The target was a bacterial Ig-like domain-containing protein from Planctomycetota, possibly just one domain of it.

Target sequence: MEFPNLLDPVDDLPPATVITHVQNLGEGKVLVRGSTCDGGTVRKVLVNGQQALALTDNFAQWQVTLTGVPTGTLKLTAHAEDAAGNVEKRPHTLTVPVRR

Starting antibody Fv, numbered sequentially along each chain: VH: DVQLQESGPSLVKPSQTLSLTCSVTGDVKSVYMLSWIRKFPGNRLEYMGYVDFDDFTYYNPSLKSRISITRDTSKNQYYLDLNSVTTEDTATYYCANELLEYWGQGTLVTVSA VL: DIVLTQSPATLSVTPGNSVSLSCRASQSIDKQLHWYQQKSHESPRLLIKFASTLESGIPSRFSGSGSGTDFTLSINSVETEDFGMYFCQQALKLPLTFGGGTKLEIK

Co-folded model of the target and the binder:
């Protein structure tokens, strides 16, 4: 296993995205918030294929409202893509219940 | 569905604070983020900021520290305060929900000496 | 801030004809673009979201296309109720920004 040197450029690493908040808003809407860390420019963040709004620069904080979500079990998959074309290899995935 | 309605004074003097209220009726629980947008003479639209259900706010840097957006959930009301206004703040002010799907009817505010 | 440039500023059309309205972004916004209609003395009405998805209740004669920096709103067979202002809006990042508008008027 190899760890990057603190003095090395970190722009050769893919972005790292985590879901930090999930809120059922009712009527098939689910709010998803998260954070993304990247040494380079983040171009977009996707949650279940839907693009998120950047709340702060470089998608450090973001949110998206999913619509048309049926009741039951919802699998959320979030990932980021940077300007160099790096795509997160291990998207953050979690499963939440969606109740009425 | 949800209805949004702006209210407040139509005339404000320069250097004063412009204060507006957005009242939400109907499906009030469906409003999780309330945005303020204004339309200047000449049809230029400007996004001013929002307050969300956790009381987090965003303010357009163009308004710097002049803007404050707050809410009172017991009244289903949201408030816009814009300090130190000039004639350049003359505009029609709108409130809208999180996806800018539902807009109020707008209220024209004129800033004049 | 992301600048949206709409053209033309004014478009005159005879009802029954088709038109296209242009919106160009200062940087790529992928498909994060919405279109609004605003008639005199009314609030904006959402027509198209995410460049091409028709909002519920909007007539099918409206359609949107584009990705990246160049976007088009098309109206097939313009009806008299379609006259008014049209705005594009980017939804990639804050602050949300709008184009300067295209006025659609009767020829």
């Amino acid at each position: 296993m190899e760890f990057p040197n603190l003095l090395d450029p970190v722009d050769d690493l893919p972005p790292a995205t985590v879901i930090t908040h999930v809120q059922n808003l009712g009527e098939g809407k689910v709010l998803v918030r998260g954070s993304t860390c990247d040494g380079g420019t983040v171009r977009k963040v996707l949650v279940n294929g839907q693009q998120a709004l950047a709340l702060t620069d470089n998608f450090a904080q973001w949110q998206v409202t999913l619509t048309g979500v049926p009741t039951g079990t919802l699998k959320l998959t979030a990932h980021a893509e940077d300007a160099a074309g790096n795509v997160e290899k291990r998207p953050h995935t979690l499963t939440v219940p969606v109740r009425r | 569905d949800v209805q949004l309605q702006e209210s407040g004074p139509s005339l404000v003097k320069p250097s004063q604070t412009l204060s507006l209220t957005c009242s939400v009726t109907g499906d009030v629980k469906s409003v999780y983020m309330l945005s303020w947008i204004r339309k200047f003479p000449g049809n230029r639209l400007e996004y001013m900021g929002y307050v969300d259900f956790d009381d987090f706010t965003y303010y357009n840097p163009s308004l710097k520290s002049r803007i404050s957006i707050t809410r009172d959930t017991s009244k289903n009301q949201y408030y816009l305060d814009l300090n130190s206004v000039t004639t350049e703040d003359t505009a029609t002010y709108y409130c809208a929900n999180e996806l800018l799907e539902y807009w109020g009817q707008g209220t024209l505010v004129t800033v004049s000496a | 801030d992301i600048v949206l440039t709409q053209s033309p500023a004014t478009l005159s059309v005879t009802p029954g004809n088709s038109v296209s309205l242009s919106c160009r972004a200062s940087q790529s916004i992928d498909k994060q673009l919405h279109w609004y209609q605003q008639k005199s003395h009314e609030s904006p009405r959402l027509l198209i979201k995410f460049a091409s998805t028709l909002e519920s209740g909007i007539p099918s004669r409206f359609s949107g296309s584009g990705s990246g920096t160049d976007f088009t709103l098309s109206i097939n067979s313009v009806e008299t109720e379609d006259f008014g202002m049209y705005f594009c809006q980017q939804a990639l990042k804050l602050p949300l920004t709008f184009g300067g508008g295209t006025k659609l008027e009767i020829k």

All structures and effects on binding here came from computation, and none was checked by experiment.

The first step, heavy D52→R + light S28→T + light A91→V, made predicted affinity much lower. Heavy D52 had formed a salt bridge with target R33, while light S28 and A91 only grazed target R43 and L53. The variant could not be placed reliably. Setting one arginine against another was the likeliest problem, though that mutation was not tested alone.

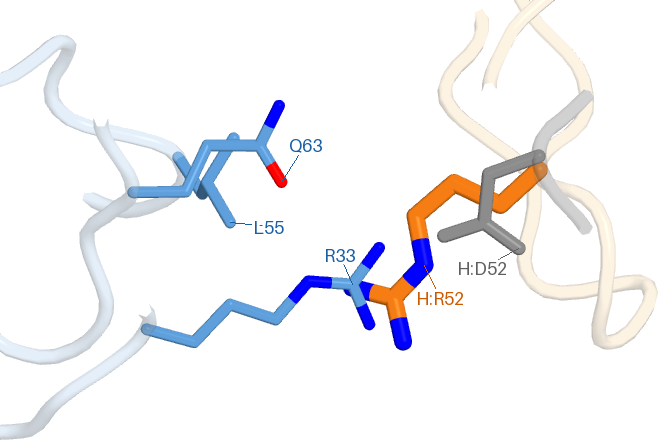
Heavy D52→R laid onto the earlier pose near target R33, L55 and Q63, with the old side chain gray, the new one orange and target residues blue. In every panel, a dashed line is a polar contact in that particular model; the text counts only contacts that most of the models share.

With heavy D54→E + light Q32→Y + light F50→I, the modelled interaction got far weaker. Light Q32 had rested against target Q51, and heavy D54 and light F50 had brushed target R33 and Q50. An aromatic ring may have been too bulky beside Q51, but no dependable pose emerged to show it.

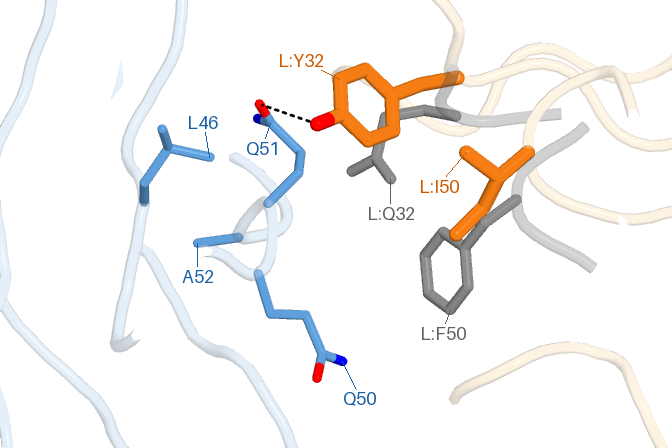
Light Q32→Y and F50→I near target Q50, Q51 and A52.

Light L94→M + L96→N was predicted to be very damaging. These CDR-L3 leucines had faced target leucines, light L94 lying against L55 and light L96 just reaching L53. The binding position became uncertain, perhaps because a polar asparagine suited that greasy patch poorly.

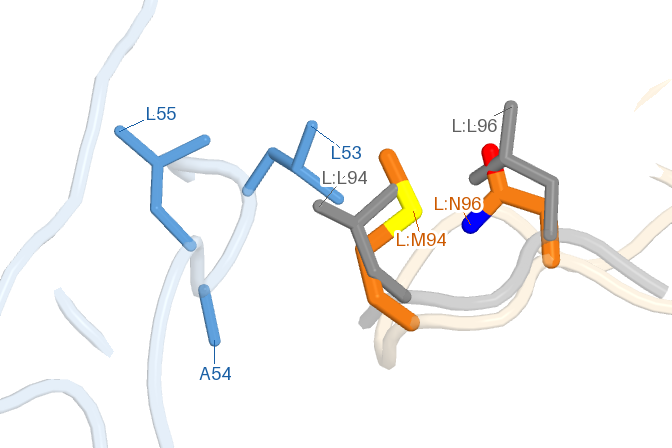
Light L94→M and L96→N laid onto the earlier pose beside target L53, A54 and L55.

Light L92→M decreased predicted affinity. The leucine had made a backbone-to-backbone hydrogen bond with target A54, and the variant had no trustworthy pose. Methionine offers the same backbone groups, so that contact alone did not explain the result.

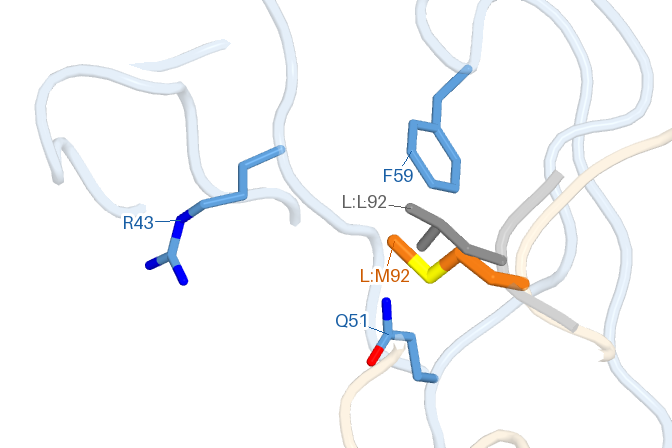
Light L92→M near target R43, Q51 and F59.

Light Q32→M increased predicted affinity and became the baseline. Both the old and the new CDR-L1 residue packed against target Q51, so the contacts gave no clear reason. A flexible, nonpolar side chain may cover that glutamine without the cost of stripping water from an amide of its own.

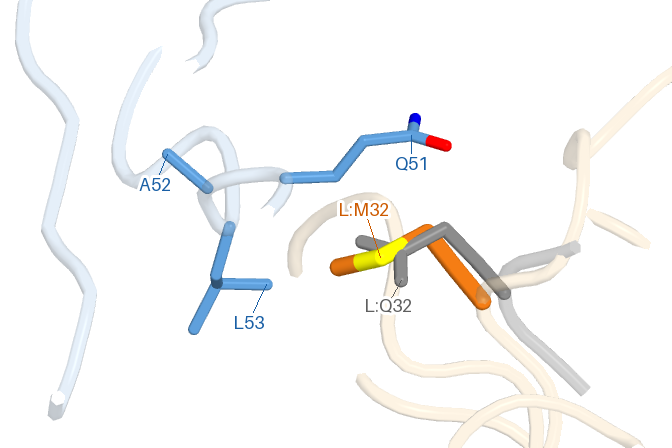
Light Q32→M beside target Q51, A52 and L53.

Heavy D52→T + light F50→P left predicted affinity far lower. Threonine gave up the salt bridge to target R33, although heavy D54 picked one up, and proline lost the faint contact with target Q50. Light L92 and L94, which both had backbone hydrogen bonds to target A54 in the baseline, lost them too. Either the missing charge or the rigid proline could have shifted the fit.

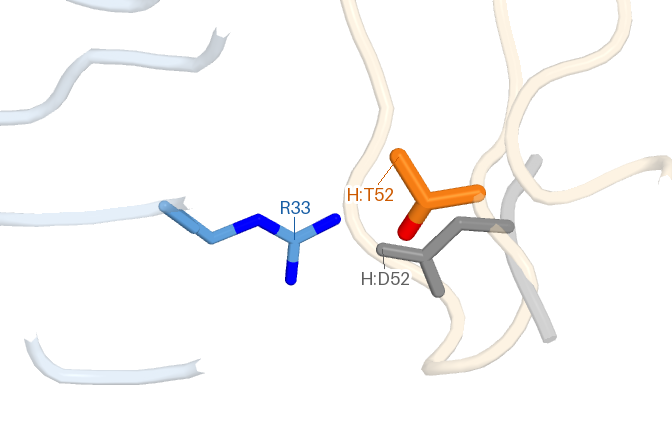
Heavy D52→T beside target R33.

For heavy E101→Q + light L94→F + light L96→F, the modelled interaction was much weaker. Glutamine removed the charge that had paired with target K29, while the phenylalanines added bulk where leucines had met target L55 and L53. With no reliable pose, lost attraction and crowding could not be told apart.

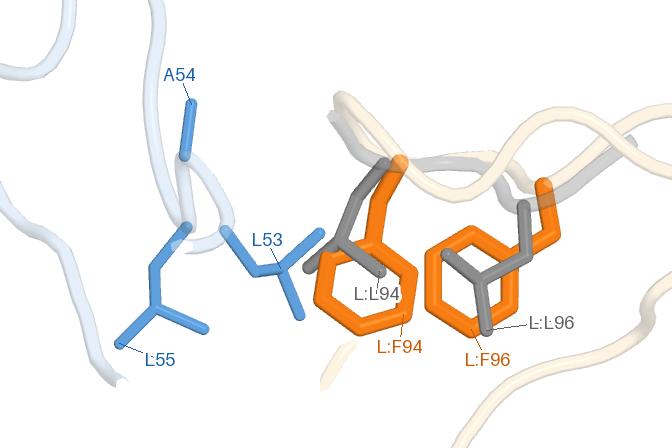
Light L94→F and L96→F near target L53, A54 and L55.

Heavy K29→R + S30→L was predicted to be advantageous, and both mutations joined the baseline. In CDR-H1, the lysine had made no lasting contact and the serine had only skimmed target L25. Now the arginine lay against L25 and the leucine against target E27. Elsewhere, heavy D1 gained a backbone hydrogen bond to E27, and heavy Y32 and E98 packed on target H21 and L31. The pair probably helped by covering more of this strand and its adjoining loop.

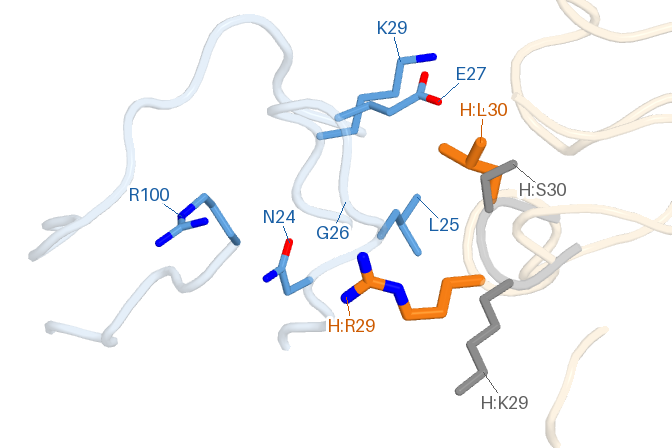
Heavy K29→R and S30→L near target L25, G26 and E27.

After heavy M33→E + heavy E98→L + light K93→R, predicted affinity was higher, and all three were carried forward. Heavy M33 had made only glancing contacts, whereas the glutamate formed a salt bridge with target R33 and a hydrogen bond with target Q63. Heavy position 98 traded an acid against target L31 for a leucine against target L53. Light position 93 stayed at the fringe of target L53 and A54. Heavy Y102 also switched its hydrogen bond from target E27 to K29, and heavy Y32 stopped packing on target H21. Both heavy mutations plausibly matched their surroundings better, but their shares of the gain were not separated.

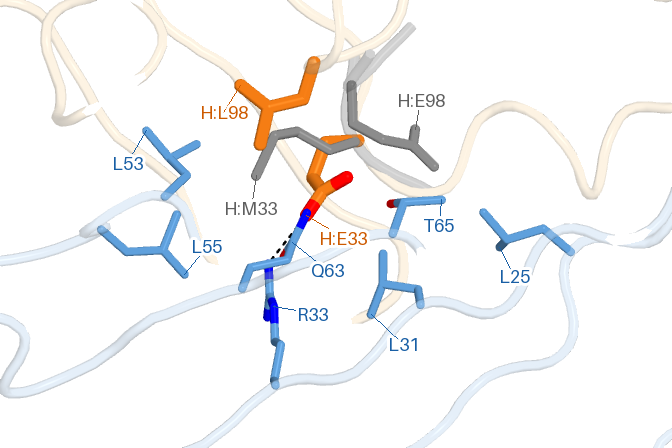
Heavy M33→E and E98→L among target L31, R33, L53 and Q63.

Heavy Y50→F + Y102→H weakened the modelled interaction. The phenylalanine sat more fully on target L55 than the tyrosine had, but the histidine did not keep the hydrogen bond to target K29. Heavy D1 also let go of target E27. New contacts from heavy Y32 to target Q23 and heavy F53 to target H21 apparently did not compensate.

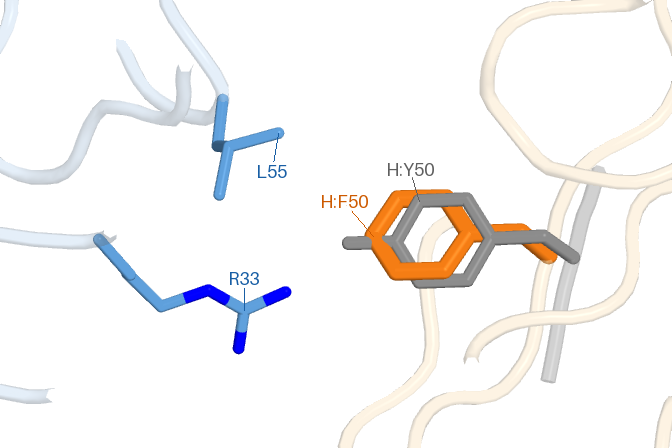
Heavy Y50→F beside target R33 and L55.

Predicted affinity decreased with heavy R29→Q + heavy Y32→K + light F50→Y. The glutamine scarcely reached target L25. Heavy Y32 had hydrogen-bonded to target H21 and covered Q23 and L31, and the lysine kept only the Q23 contact. Light Y50 gained packing on target Q50, as heavy F53 did on target H21 and R33, but the thinner coverage by CDR-H1 seemed to matter more.

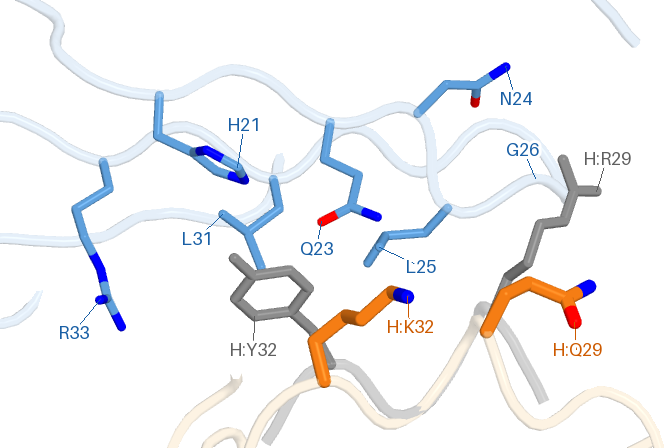
Heavy R29→Q and Y32→K near target H21, Q23, L25 and L31.

Heavy L99→Y was predicted to be severely damaging. The CDR-H3 leucine had packed against target T65, and with tyrosine the complex had no convincing pose. That spot on the strand probably lacked room for a long, rigid ring.

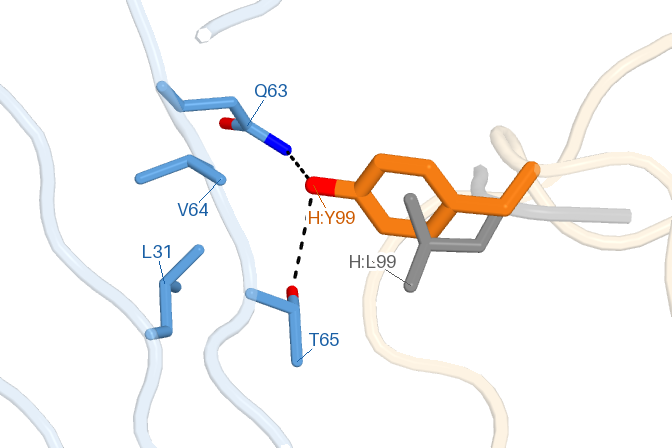
Heavy L99→Y near target L31, Q63 and T65.

Heavy L30→D made the modelled interaction far weaker. In this baseline the leucine covered both target L25 and E27, while the aspartate only grazed E27. Heavy D1, R29 and Y32 lost their respective contacts with target E27, L25 and H21, although heavy F53 gained packing. Removing a nonpolar surface and putting an acid near target E27 likely unsettled the whole loop.

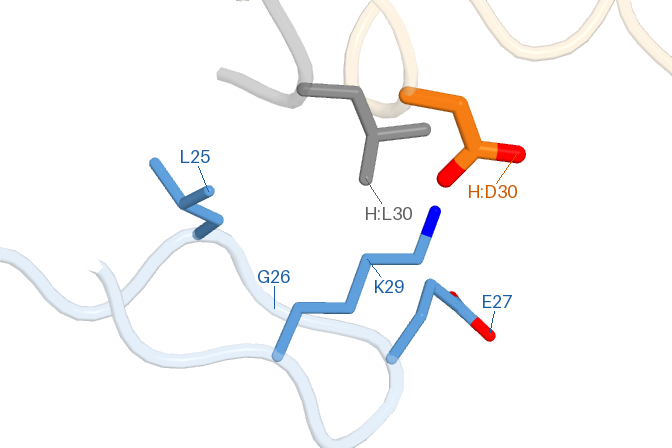
Heavy L30→D beside target L25, G26 and E27.

The step with heavy D27→V + light M32→S + light L94→M gave lower predicted affinity. Valine removed a like-charge pairing with target E27, and methionine preserved the contacts of light L94 with target A54 and L55. Serine replaced packing on target Q51 with a hydrogen bond, while light D30 lost its hold on Q51 and heavy L98 left target L53. Those losses may have outweighed the relieved repulsion and several new heavy-chain contacts.

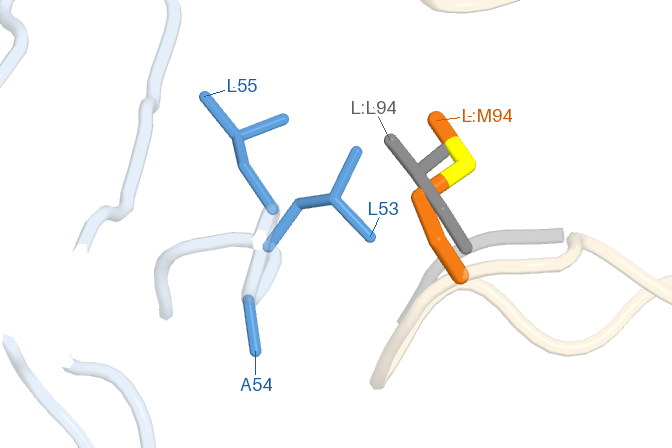
Light L94→M beside target L53, A54 and L55.

Predicted affinity decreased sharply with heavy Y50→S + heavy L98→D + light K49→I. Heavy Y50 lost its slight contacts with target R33 and L55, and the light framework position lost its own with target T67. The aspartate abandoned target L53 and merely brushed target L25 and L31, while heavy Y102 swung from target K29 back to E27. An acid among leucines was a plausible cause, consistent with the earlier gain when heavy E98 was replaced.

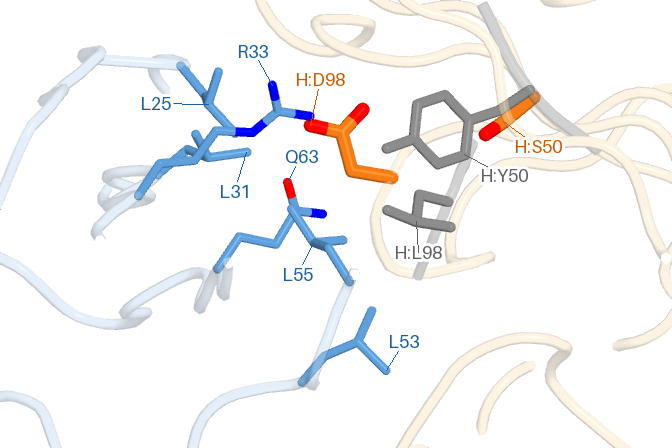
Heavy L98→D and Y50→S near target L31, R33, L53 and L55.

Heavy E33→Y + light M32→Q was predicted to be damaging. Tyrosine packed on target L31 and Q63 but gave up the salt bridge to R33 and the hydrogen bond to Q63, though heavy D54 and Y32 engaged R33 instead. The restored light glutamine stayed on target Q51 and added a hydrogen bond to the target A52 backbone. Since methionine had already outperformed it in isolation, either mutation could have contributed.

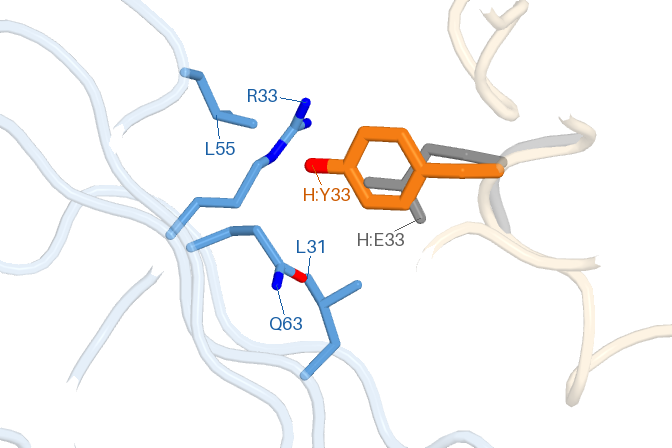
Heavy E33→Y among target L31, R33, L55 and Q63.

With heavy E33→D + Y50→F, the modelled interaction got weaker. Aspartate kept the hydrogen bond to target Q63 but lost the salt bridge with target R33, presumably because it was too short. The phenylalanine again packed on target L55. It had now appeared in two unfavorable combinations, so a cost from the missing hydroxyl could not be excluded.

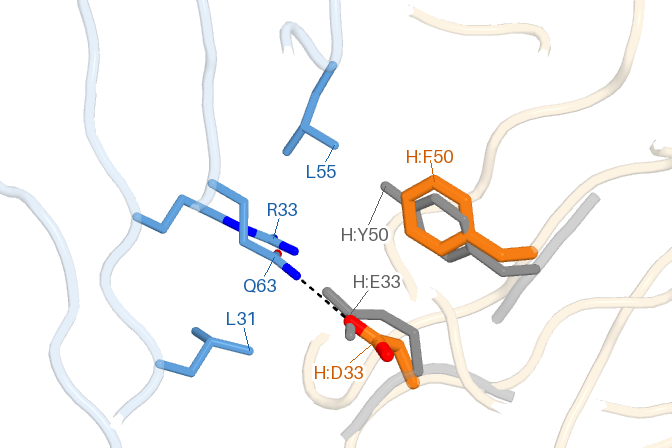
Heavy E33→D and Y50→F near target R33, L55 and Q63.

The best design overall carried heavy K29→R + S30→L + M33→E + E98→L and light Q32→M + K93→R. Its predicted affinity was much higher than that of the starting Fv, and its interface was modelled with confidence.

Final sequence: VH: DVQLQESGPSLVKPSQTLSLTCSVTGDVRLVYELSWIRKFPGNRLEYMGYVDFDDFTYYNPSLKSRISITRDTSKNQYYLDLNSVTTEDTATYYCANLLLEYWGQGTLVTVSA VL: DIVLTQSPATLSVTPGNSVSLSCRASQSIDKMLHWYQQKSHESPRLLIKFASTLESGIPSRFSGSGSGTDFTLSINSVETEDFGMYFCQQALRLPLTFGGGTKLEIK

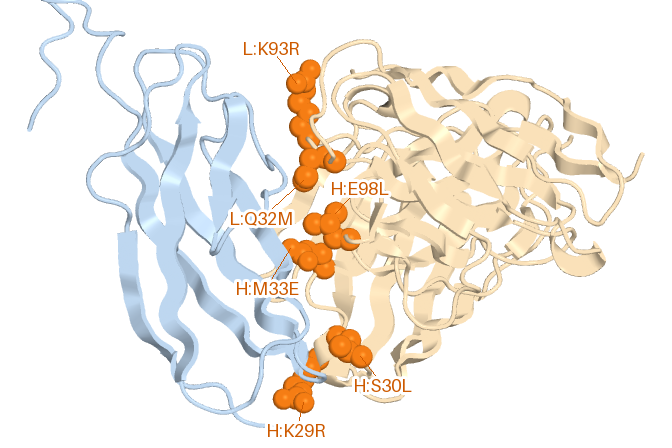
The final complex, with the target pale blue, the binder pale orange and side chains that differ from the start as orange spheres.

Overall, the predictions favored acids facing the target's basic residues: heavy E33 and D52 at R33, heavy E101 at K29 with a hydrogen bond from heavy Y102, and light D30 at R43. They favored leucine at heavy 30, 98 and 99 and light 94, covering target L25, L53, T65 and L55 respectively. The preferred design also had a long arginine at heavy 29 over target L25, tyrosine at heavy 32 across target H21, Q23 and L31, methionine at light 32 against target Q51, and backbone pairing of light L92 and L94 with target A54.

The clearest things to avoid, each tested alone, were aspartate at heavy 30, tyrosine at heavy 99 and methionine at light 92. The combined mutations argued more tentatively against removing or shortening the acids around target R33, or putting polar or aromatic side chains in place of the leucines that faced target L53 and L55.